# Shaping a nanobody against a YCII-related domain-containing protein

Target, a YCII-related domain-containing protein: MTKFIVIYYMPAAVVAQMQSMTPEQMQAGMEPWMKWAEECGDGLVDMGTPLSNGQNVSASGSTPSKREVTGFSILQAEDMAAAQAMLTGHPHFGYGEGCEIEVHESMPMSM

Starting nanobody, numbered sequentially along its chain: DVQLQASGGGSVQAGGSLRLSCVASQNISYIRIMGWYRQVPGSQRERVALILNSMSMYAGSVEGRFTISRDNAKNSIYLQMNNLKPEDSAVYYCRARRRGVYWGQGTQVTVSS

In silico complex, binder last:
Amino acid sequence: MTKFIVIYYMPAAVVAQMQSMTPEQMQAGMEPWMKWAEECGDGLVDMGTPLSNGQNVSASGSTPSKREVTGFSILQAEDMAAAQAMLTGHPHFGYGEGCEIEVHESMPMSM
Amino acid sequence: DVQLQASGGGSVQAGGSLRLSCVASQNISYIRIMGWYRQVPGSQRERVALILNSMSMYAGSVEGRFTISRDNAKNSIYLQMNNLKPEDSAVYYCRARRRGVYWGQGTQVTVSS
């Protein structure tokens, strides 16, 4: 079983729409995430959190990130194909056009 | 296979409290997701609460009133139910997933007005 880093992307327009949601709407939005967690089972290592205030840090200094990263999760699966299958129909895709997921395989540090 | 034993159900007046317990036959530290579900006759089982490791998630109808917790040393999860309402009357089930899905026996909760 290998770990996979899941990165959620959301366009700024969609982020703005979500910021106008009522507490009731935000709570209702948790149901698809709970369903996804159940379907993943032990393969969901970490649900993750929303992310904000991203910074692009380089040798010359820091600037606000222009990448539209809004969250993360960590999965465990046999391979990339299995990890991708766990993301099929993911609730993130339902927030609006341009919402995407990027998944990366974690490599072992000692081989 | 995981065997689950749920208990703690009973009858209580509205506004009262109950604590449900679910004891597993195996070490639950290897089970990332466990939860509580409930069912009223003629309806589908509905999710009440999930716990993933130490993170808890709740159905909107119980948010702020119910608390799921996990005690790996006792191989148990719990559901503390406060400010109970007649709408909370149901059979409550605990659930675990490891290689398959395992359900406990139901425990009846009855809340009278």

All structures and binding outcomes here are computed predictions, not measurements.

## CDR1, CDR2 and their neighbours

Binder R32 hydrogen-bonds to target D42 and Q76, L50 rests on target M34 and E38, M55 meets target M47, and Y58's backbone bonds to target Q27. Does R32M+L50R+M55W+Y58V leave predicted affinity intact?

Result: No, it drops sharply. No reliable pose emerges. Lost hydrogen bonds and added bulk are both plausible causes.

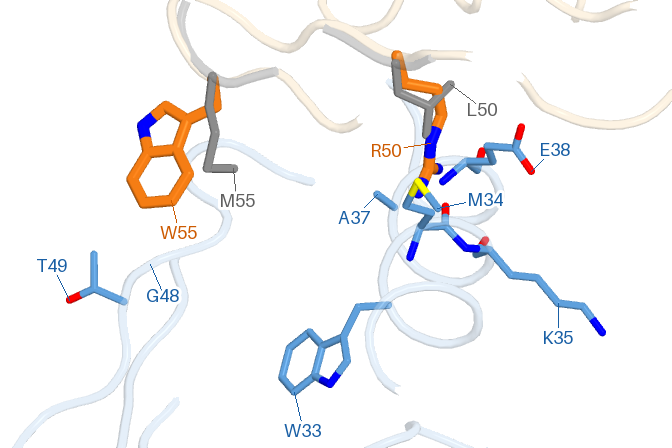
M55W+L50R overlaid on the earlier pose near target M34, E38 and G48, with old side chains gray, new ones orange and target residues blue. Dashes in these pictures mark polar contacts in a single prediction; the description keeps to bonds found in a majority of the models.

Binder R32 bonds to target D42 and Q76, while A59 grazes target Q27, E31 and M34. Does R32N+A59N leave modelled binding unchanged?

Result: No, it goes down. The placement is uncertain, but asparagine probably lacks arginine's reach.

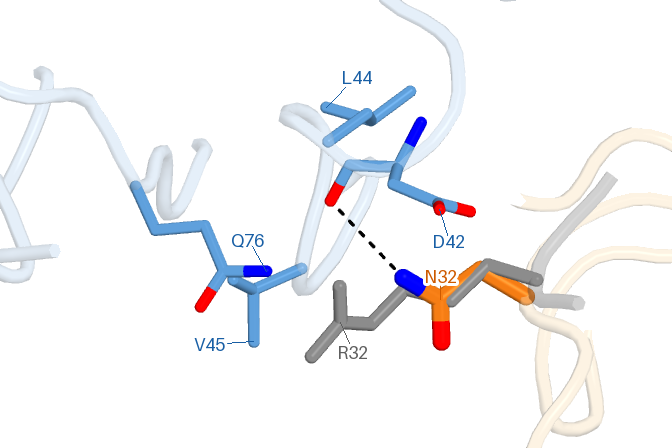
R32N beside target D42, L44, V45 and Q76.

Binder L50 lies against target M34 and E38, and L52 against target L44. Would L50Q+L52E be a predicted gain or loss for binding?

Result: A large loss. The model settles on no clear arrangement. Polar side chains likely make poor partners for the target's methionine and leucine.

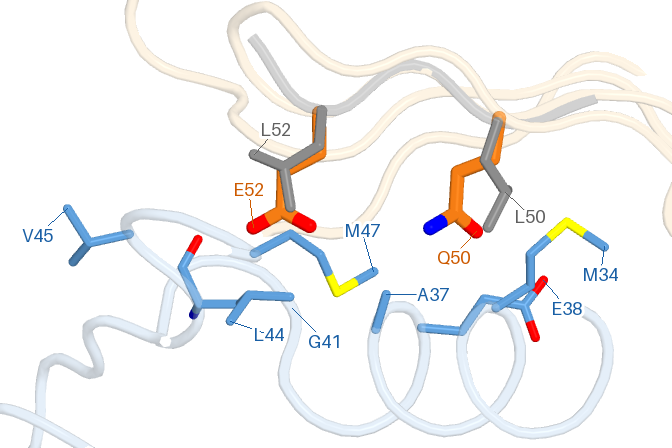
L50Q+L52E overlaid on the earlier pose near target M34, E38 and L44.

Binder L52 touches target L44, while R97 meets target G41 and bonds to the target backbone at E38 and E39. Is L52F+R97W predicted to be beneficial, detrimental or neutral?

Result: Strongly detrimental. With no dependable pose, crowding by the aromatic rings is only a guess.

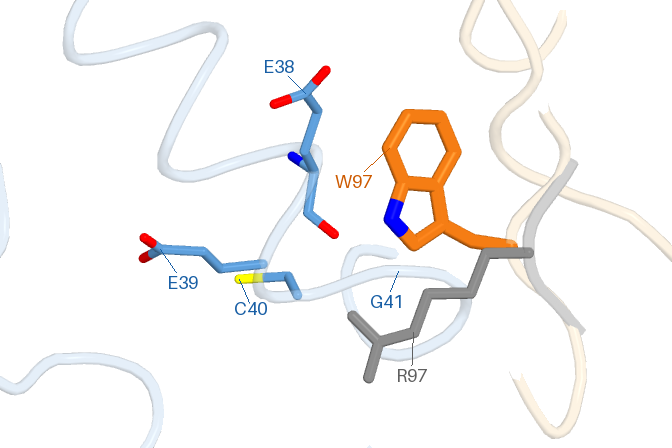
R97W overlaid on the earlier pose near target E38 through G41.

Binder M55 rests on target M47, and R95 skims target E38. Does M55Q+R95K leave computed affinity where it was?

Result: No, it increases, and this variant becomes the current lead. Q55 keeps the M47 contact and hydrogen-bonds to target D46 and the target backbone at M47 and G48. K95 forms a salt bridge with target E38, though Y58 loses its bond to target Q27. Glutamine's amide plausibly suits the loop's exposed backbone, but either replacement could drive the gain.

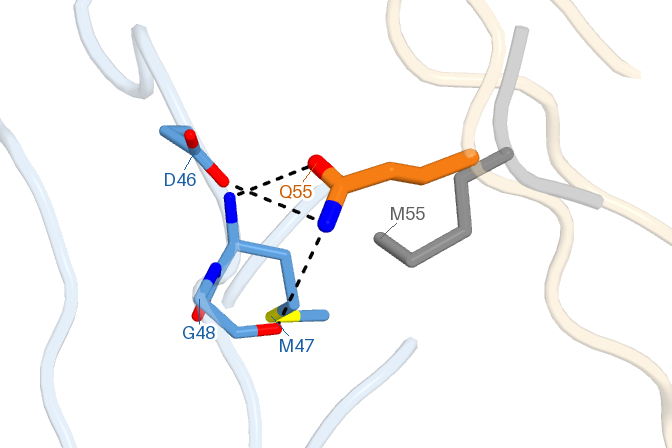
M55Q beside target D46, M47 and G48.

## The rim of the interface

Binder Y30 only brushes target D42, as Y58 does target M30 and M34. Does Y30F+Y58I leave predicted binding unchanged?

Result: Yes, roughly, so neither replacement is kept. F30 still brushes target D42, and I58 target M34, suggesting that these side chains contribute little.

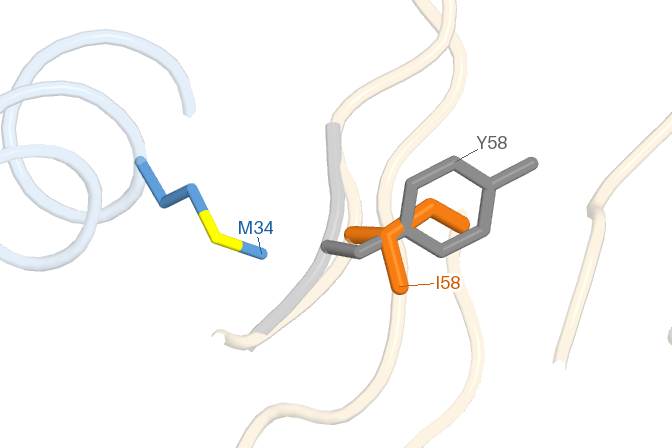
Y58I beside target M34.

Binder A59 grazes target M34, and R97 lies against target G41. Would A59L+R97L be a gain or a loss for modelled binding?

Result: A loss. L59 adds no real contact, L97 shifts to target E38, and binder R32 loses its packing against target D42. The leucines seem to offer too little to offset that disturbance.

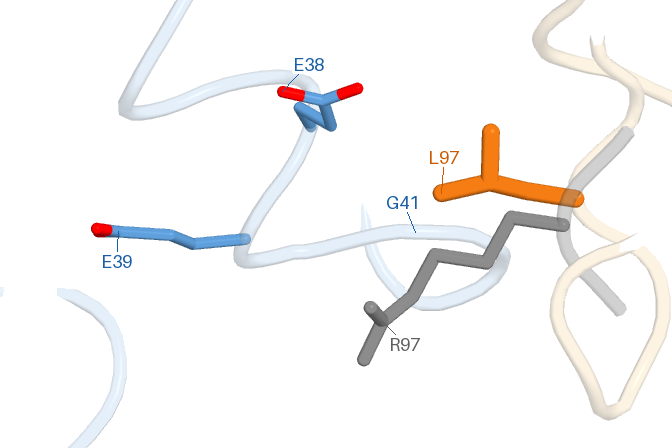
R97L beside target E38, E39 and G41.

## The hydrophobic centre and adjoining loop

Binder L50 and L52 cover target M34 and L44, respectively. Which prediction fits L50G+L52N: beneficial, detrimental or neutral?

Result: Strongly detrimental. No convincing complex forms in the model. Removing one side chain and making the other polar probably strips this patch of its hydrophobic cover.

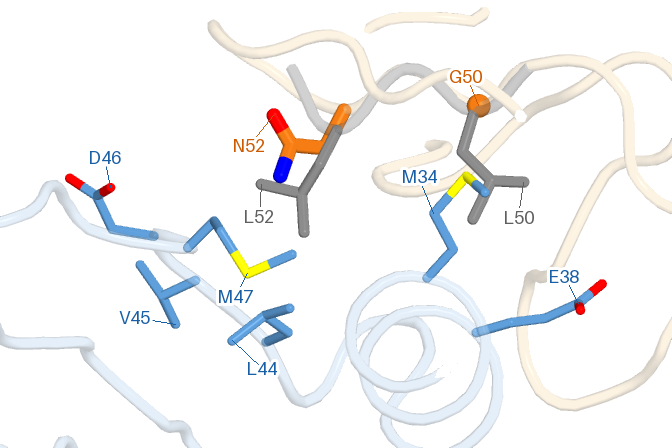
L50G+L52N overlaid on the earlier pose near target M34, L44 and M47.

Binder I33 sits against target A37 and G41, while A59 skims target M34. Does I33Q+A59Y leave expected affinity intact?

Result: No, it falls steeply. The pose is unresolved. Glutamine may suit the small nonpolar surface poorly, or tyrosine may not fit.

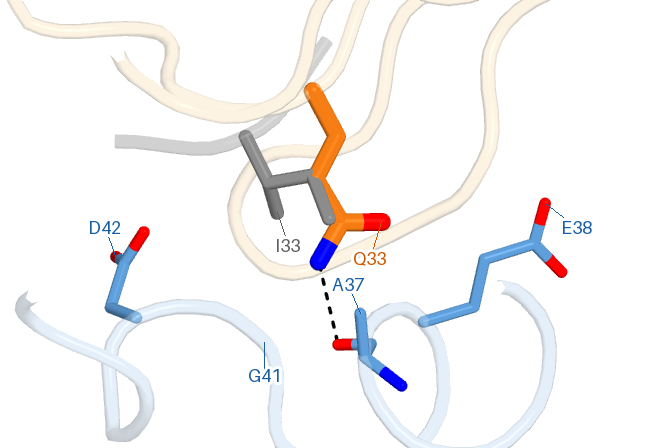
I33Q beside target A37, E38, G41 and D42.

Binder Q55 hydrogen-bonds along target D46 to G48, and R98 grazes target D42. Does Q55I+R98Y leave computed binding unchanged?

Result: No, it goes far down. There is no trustworthy pose. Isoleucine's side chain cannot make glutamine's bonds, though the earlier methionine lacked them too, so its branched shape or the tyrosine may also matter.

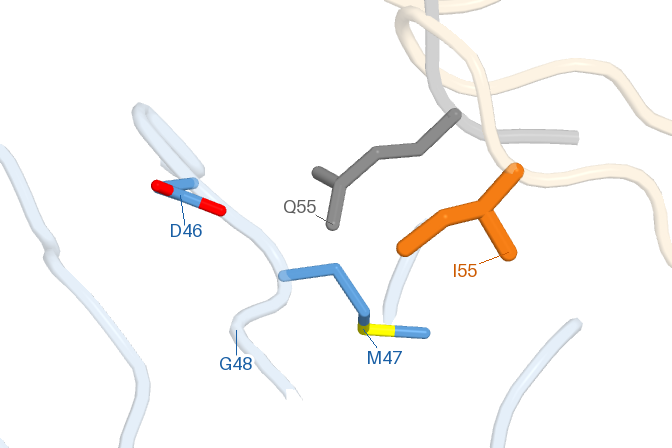
Q55I beside target D46, M47 and G48.

Binder R32 bonds to target D42 and Q76, while M57 nestles among target M30, M34, A37 and M47. Would R32F+M57W be a predicted gain or loss?

Result: A large loss. The binder cannot be placed reliably. Phenylalanine gives up side-chain hydrogen bonds, and rigid tryptophan may not fit where flexible methionine does.

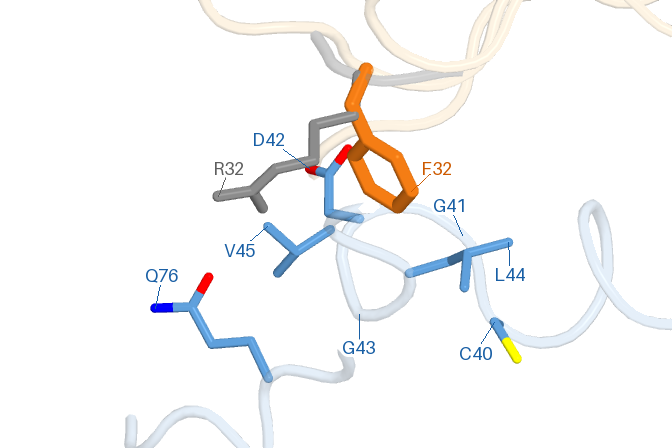
R32F overlaid on the earlier pose near target D42, V45 and Q76.

Binder R32 reaches target D42, V45 and Q76, and I33 spans target A37 and G41. Is R32N+I33V expected to be beneficial, detrimental or neutral?

Result: Detrimental. N32 bonds to target D42 and the backbone of target L44 but loses V45 and Q76, while V33 retains only target G41. Shorter side chains apparently cover less of the site.

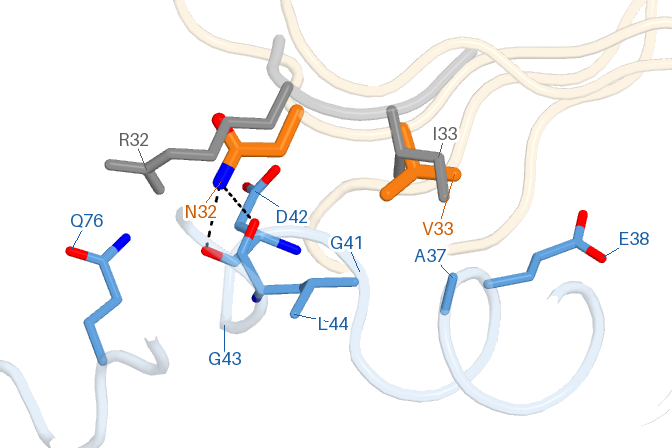
R32N+I33V beside target A37, G41, D42, L44 and Q76.

## CDR3 and the target's acidic stretch

Binder I33 touches target A37 and G41, and R97 also meets that glycine. Does I33V+R97K leave predicted affinity intact?

Result: Yes, approximately, and the current lead stays. V33 loses target A37, K97 makes only glancing contacts, and R32 loses its bond to target Q76, while K95 gains packing against target E38. Valine seems tolerable here, which points to R32N as the previous variant's likelier problem.

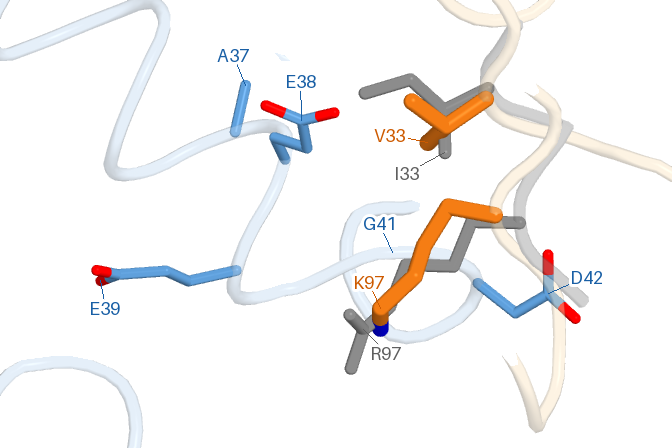
I33V+R97K beside target A37, E38, G41 and D42.

Binder L52 rests on target L44, and R97 on target G41. Does L52V+R97D leave modelled binding unchanged?

Result: No, it rises greatly, making this the current lead. V52 and D97 keep those same partners. Binder R32 trades packing for a salt bridge with target D42, Y58 regains its backbone bond to target Q27, and Q55 loses its bonds to target D46 and M47. Smaller side chains may let the binder seat better, but the contacts do not show which replacement helps, or why aspartate is tolerated near acidic residues.

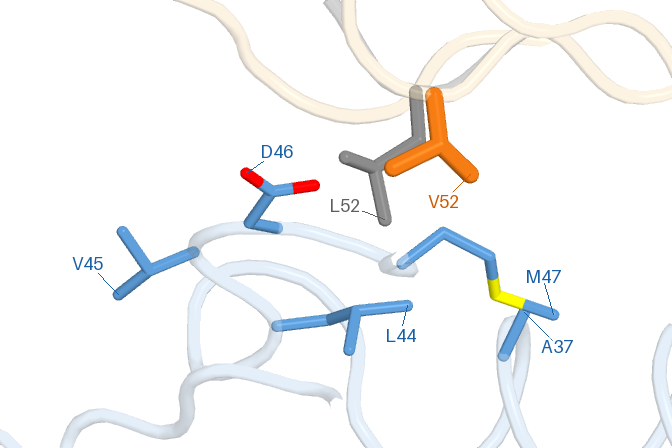
L52V beside target A37, L44, V45 and M47.

Binder K95 forms a salt bridge with target E38, R99 grazes target D42, and S54 and G100 make no lasting contact. Would S54T+K95R+R99G+G100Q be a gain or a loss for predicted binding?

Result: A gain, and all four replacements enter the current lead. R95 merely skims target E38, G99 grazes target D42, and T54 and Q100 have no steady partner. Binder G60 also loses a backbone bond to target E31. These contacts do not explain the improvement.

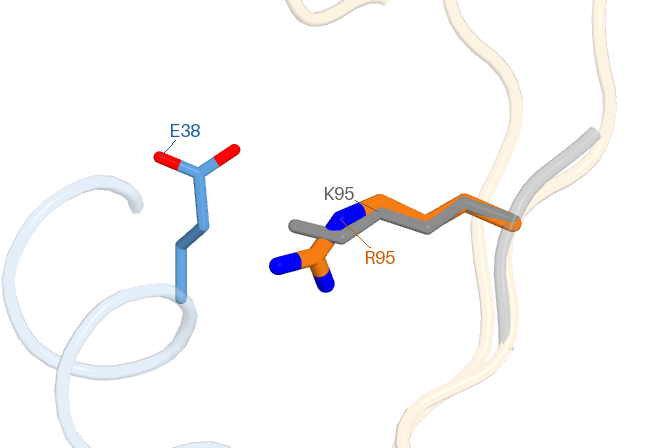
K95R beside target E38.

Binder I33 meets target A37 and G41, and M57 lies among target M30, M34 and M47. R95 skims target E38, while D97 touches target G41 and now bonds to target D42's backbone. Which prediction fits I33T+M57L+R95Q+D97V: beneficial, detrimental or neutral?

Result: Strongly detrimental. L57 keeps the methionine contacts and Q95 bonds to target E38, but T33 loosens and V97 loses the backbone bond. Target D42's salt bridge passes from binder R32 to R98. A looser fit around target G41 and D42 may be responsible.

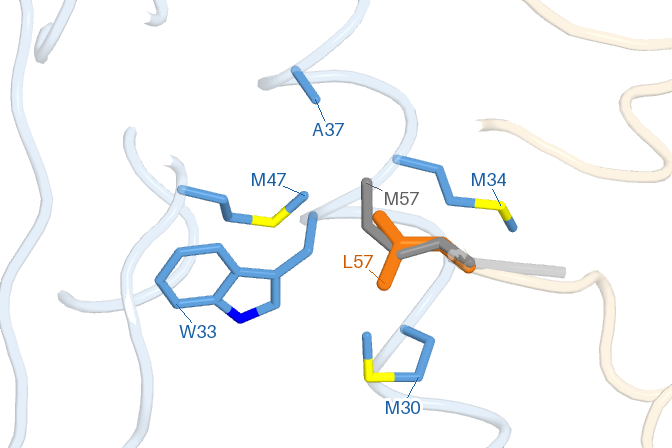
M57L beside target M30, W33, M34 and M47.

Binder I33 covers target A37 and G41, and D97 engages target G41 and D42. Does I33V+D97K leave computed affinity intact?

Result: No, it drops. V33 keeps only target G41, K97 bonds instead to target E39's backbone, and R32 exchanges its salt bridge for other contacts with target D42. Since I33V seemed tolerable earlier, losing aspartate is the likelier cause.

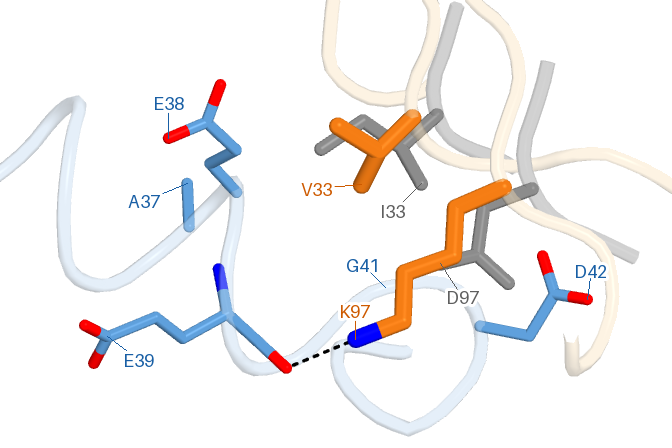
I33V+D97K beside target A37, E39, G41 and D42.

Binder R32 pairs with target D42 and bonds to target Q76, while D97 holds target D42's backbone. Does R32Q+D97I leave predicted binding unchanged?

Result: No, it goes down sharply. Q32 only brushes target L44 and V45, I97 moves to target E38, and binder I33 and Y37 lose some packing. A new salt bridge from R95 to target E38 apparently cannot replace the bonds lost at target D42.

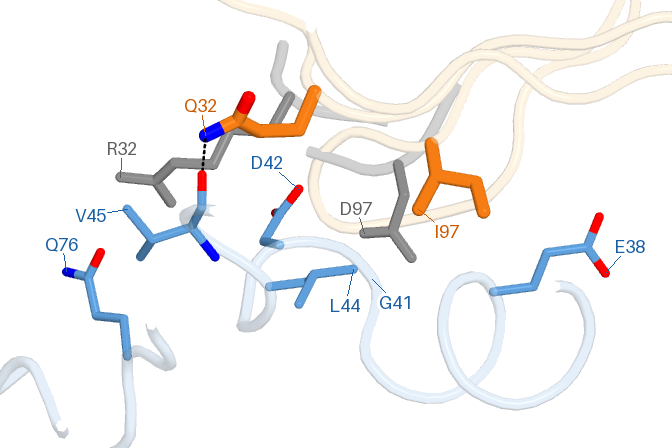
R32Q+D97I beside target E38, D42, V45 and Q76.

## The whole interface

The best design carries L52V+S54T+M55Q+R97D+R99G+G100Q and is predicted to bind far better than the start.

Final nanobody: DVQLQASGGGSVQAGGSLRLSCVASQNISYIRIMGWYRQVPGSQRERVALIVNTQSMYAGSVEGRFTISRDNAKNSIYLQMNNLKPEDSAVYYCRADRGQVYWGQGTQVTVSS

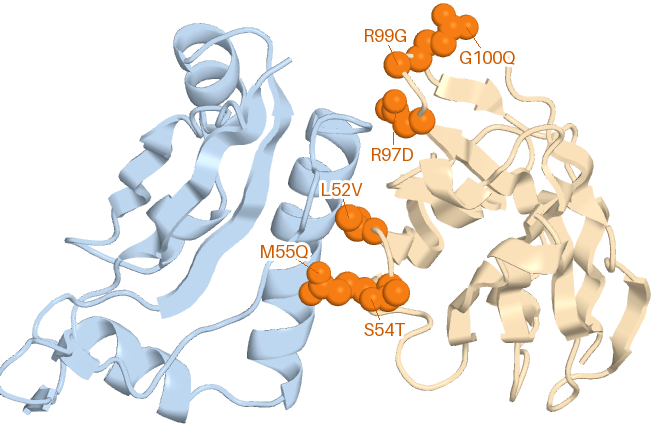
The final complex, with the target pale blue, the binder pale orange and side chains that differ from the start as orange spheres.

The predictions favor a hydrophobic centre of modest bulk: binder I33 against target A37 and G41, L50 against target M34, V52 against target L44, and M57 among target M30, M34 and M47.

Around it they favor specific polar contacts. Binder R32 supplies a long, positive side chain for target D42 and Q76, while N53, Q55 and the short, acidic D97 bond to the target's loop backbone. In the binder's framework, Y37 engages target E38 and R47 pairs with target E31 and E38, though neither is varied.

The predictions argue against replacing binder R32, making positions 50 and 52 polar, adding aromatic bulk to the centre, or putting hydrophobic residues at 97. Because every variant combines replacements, each of these preferences is an inference.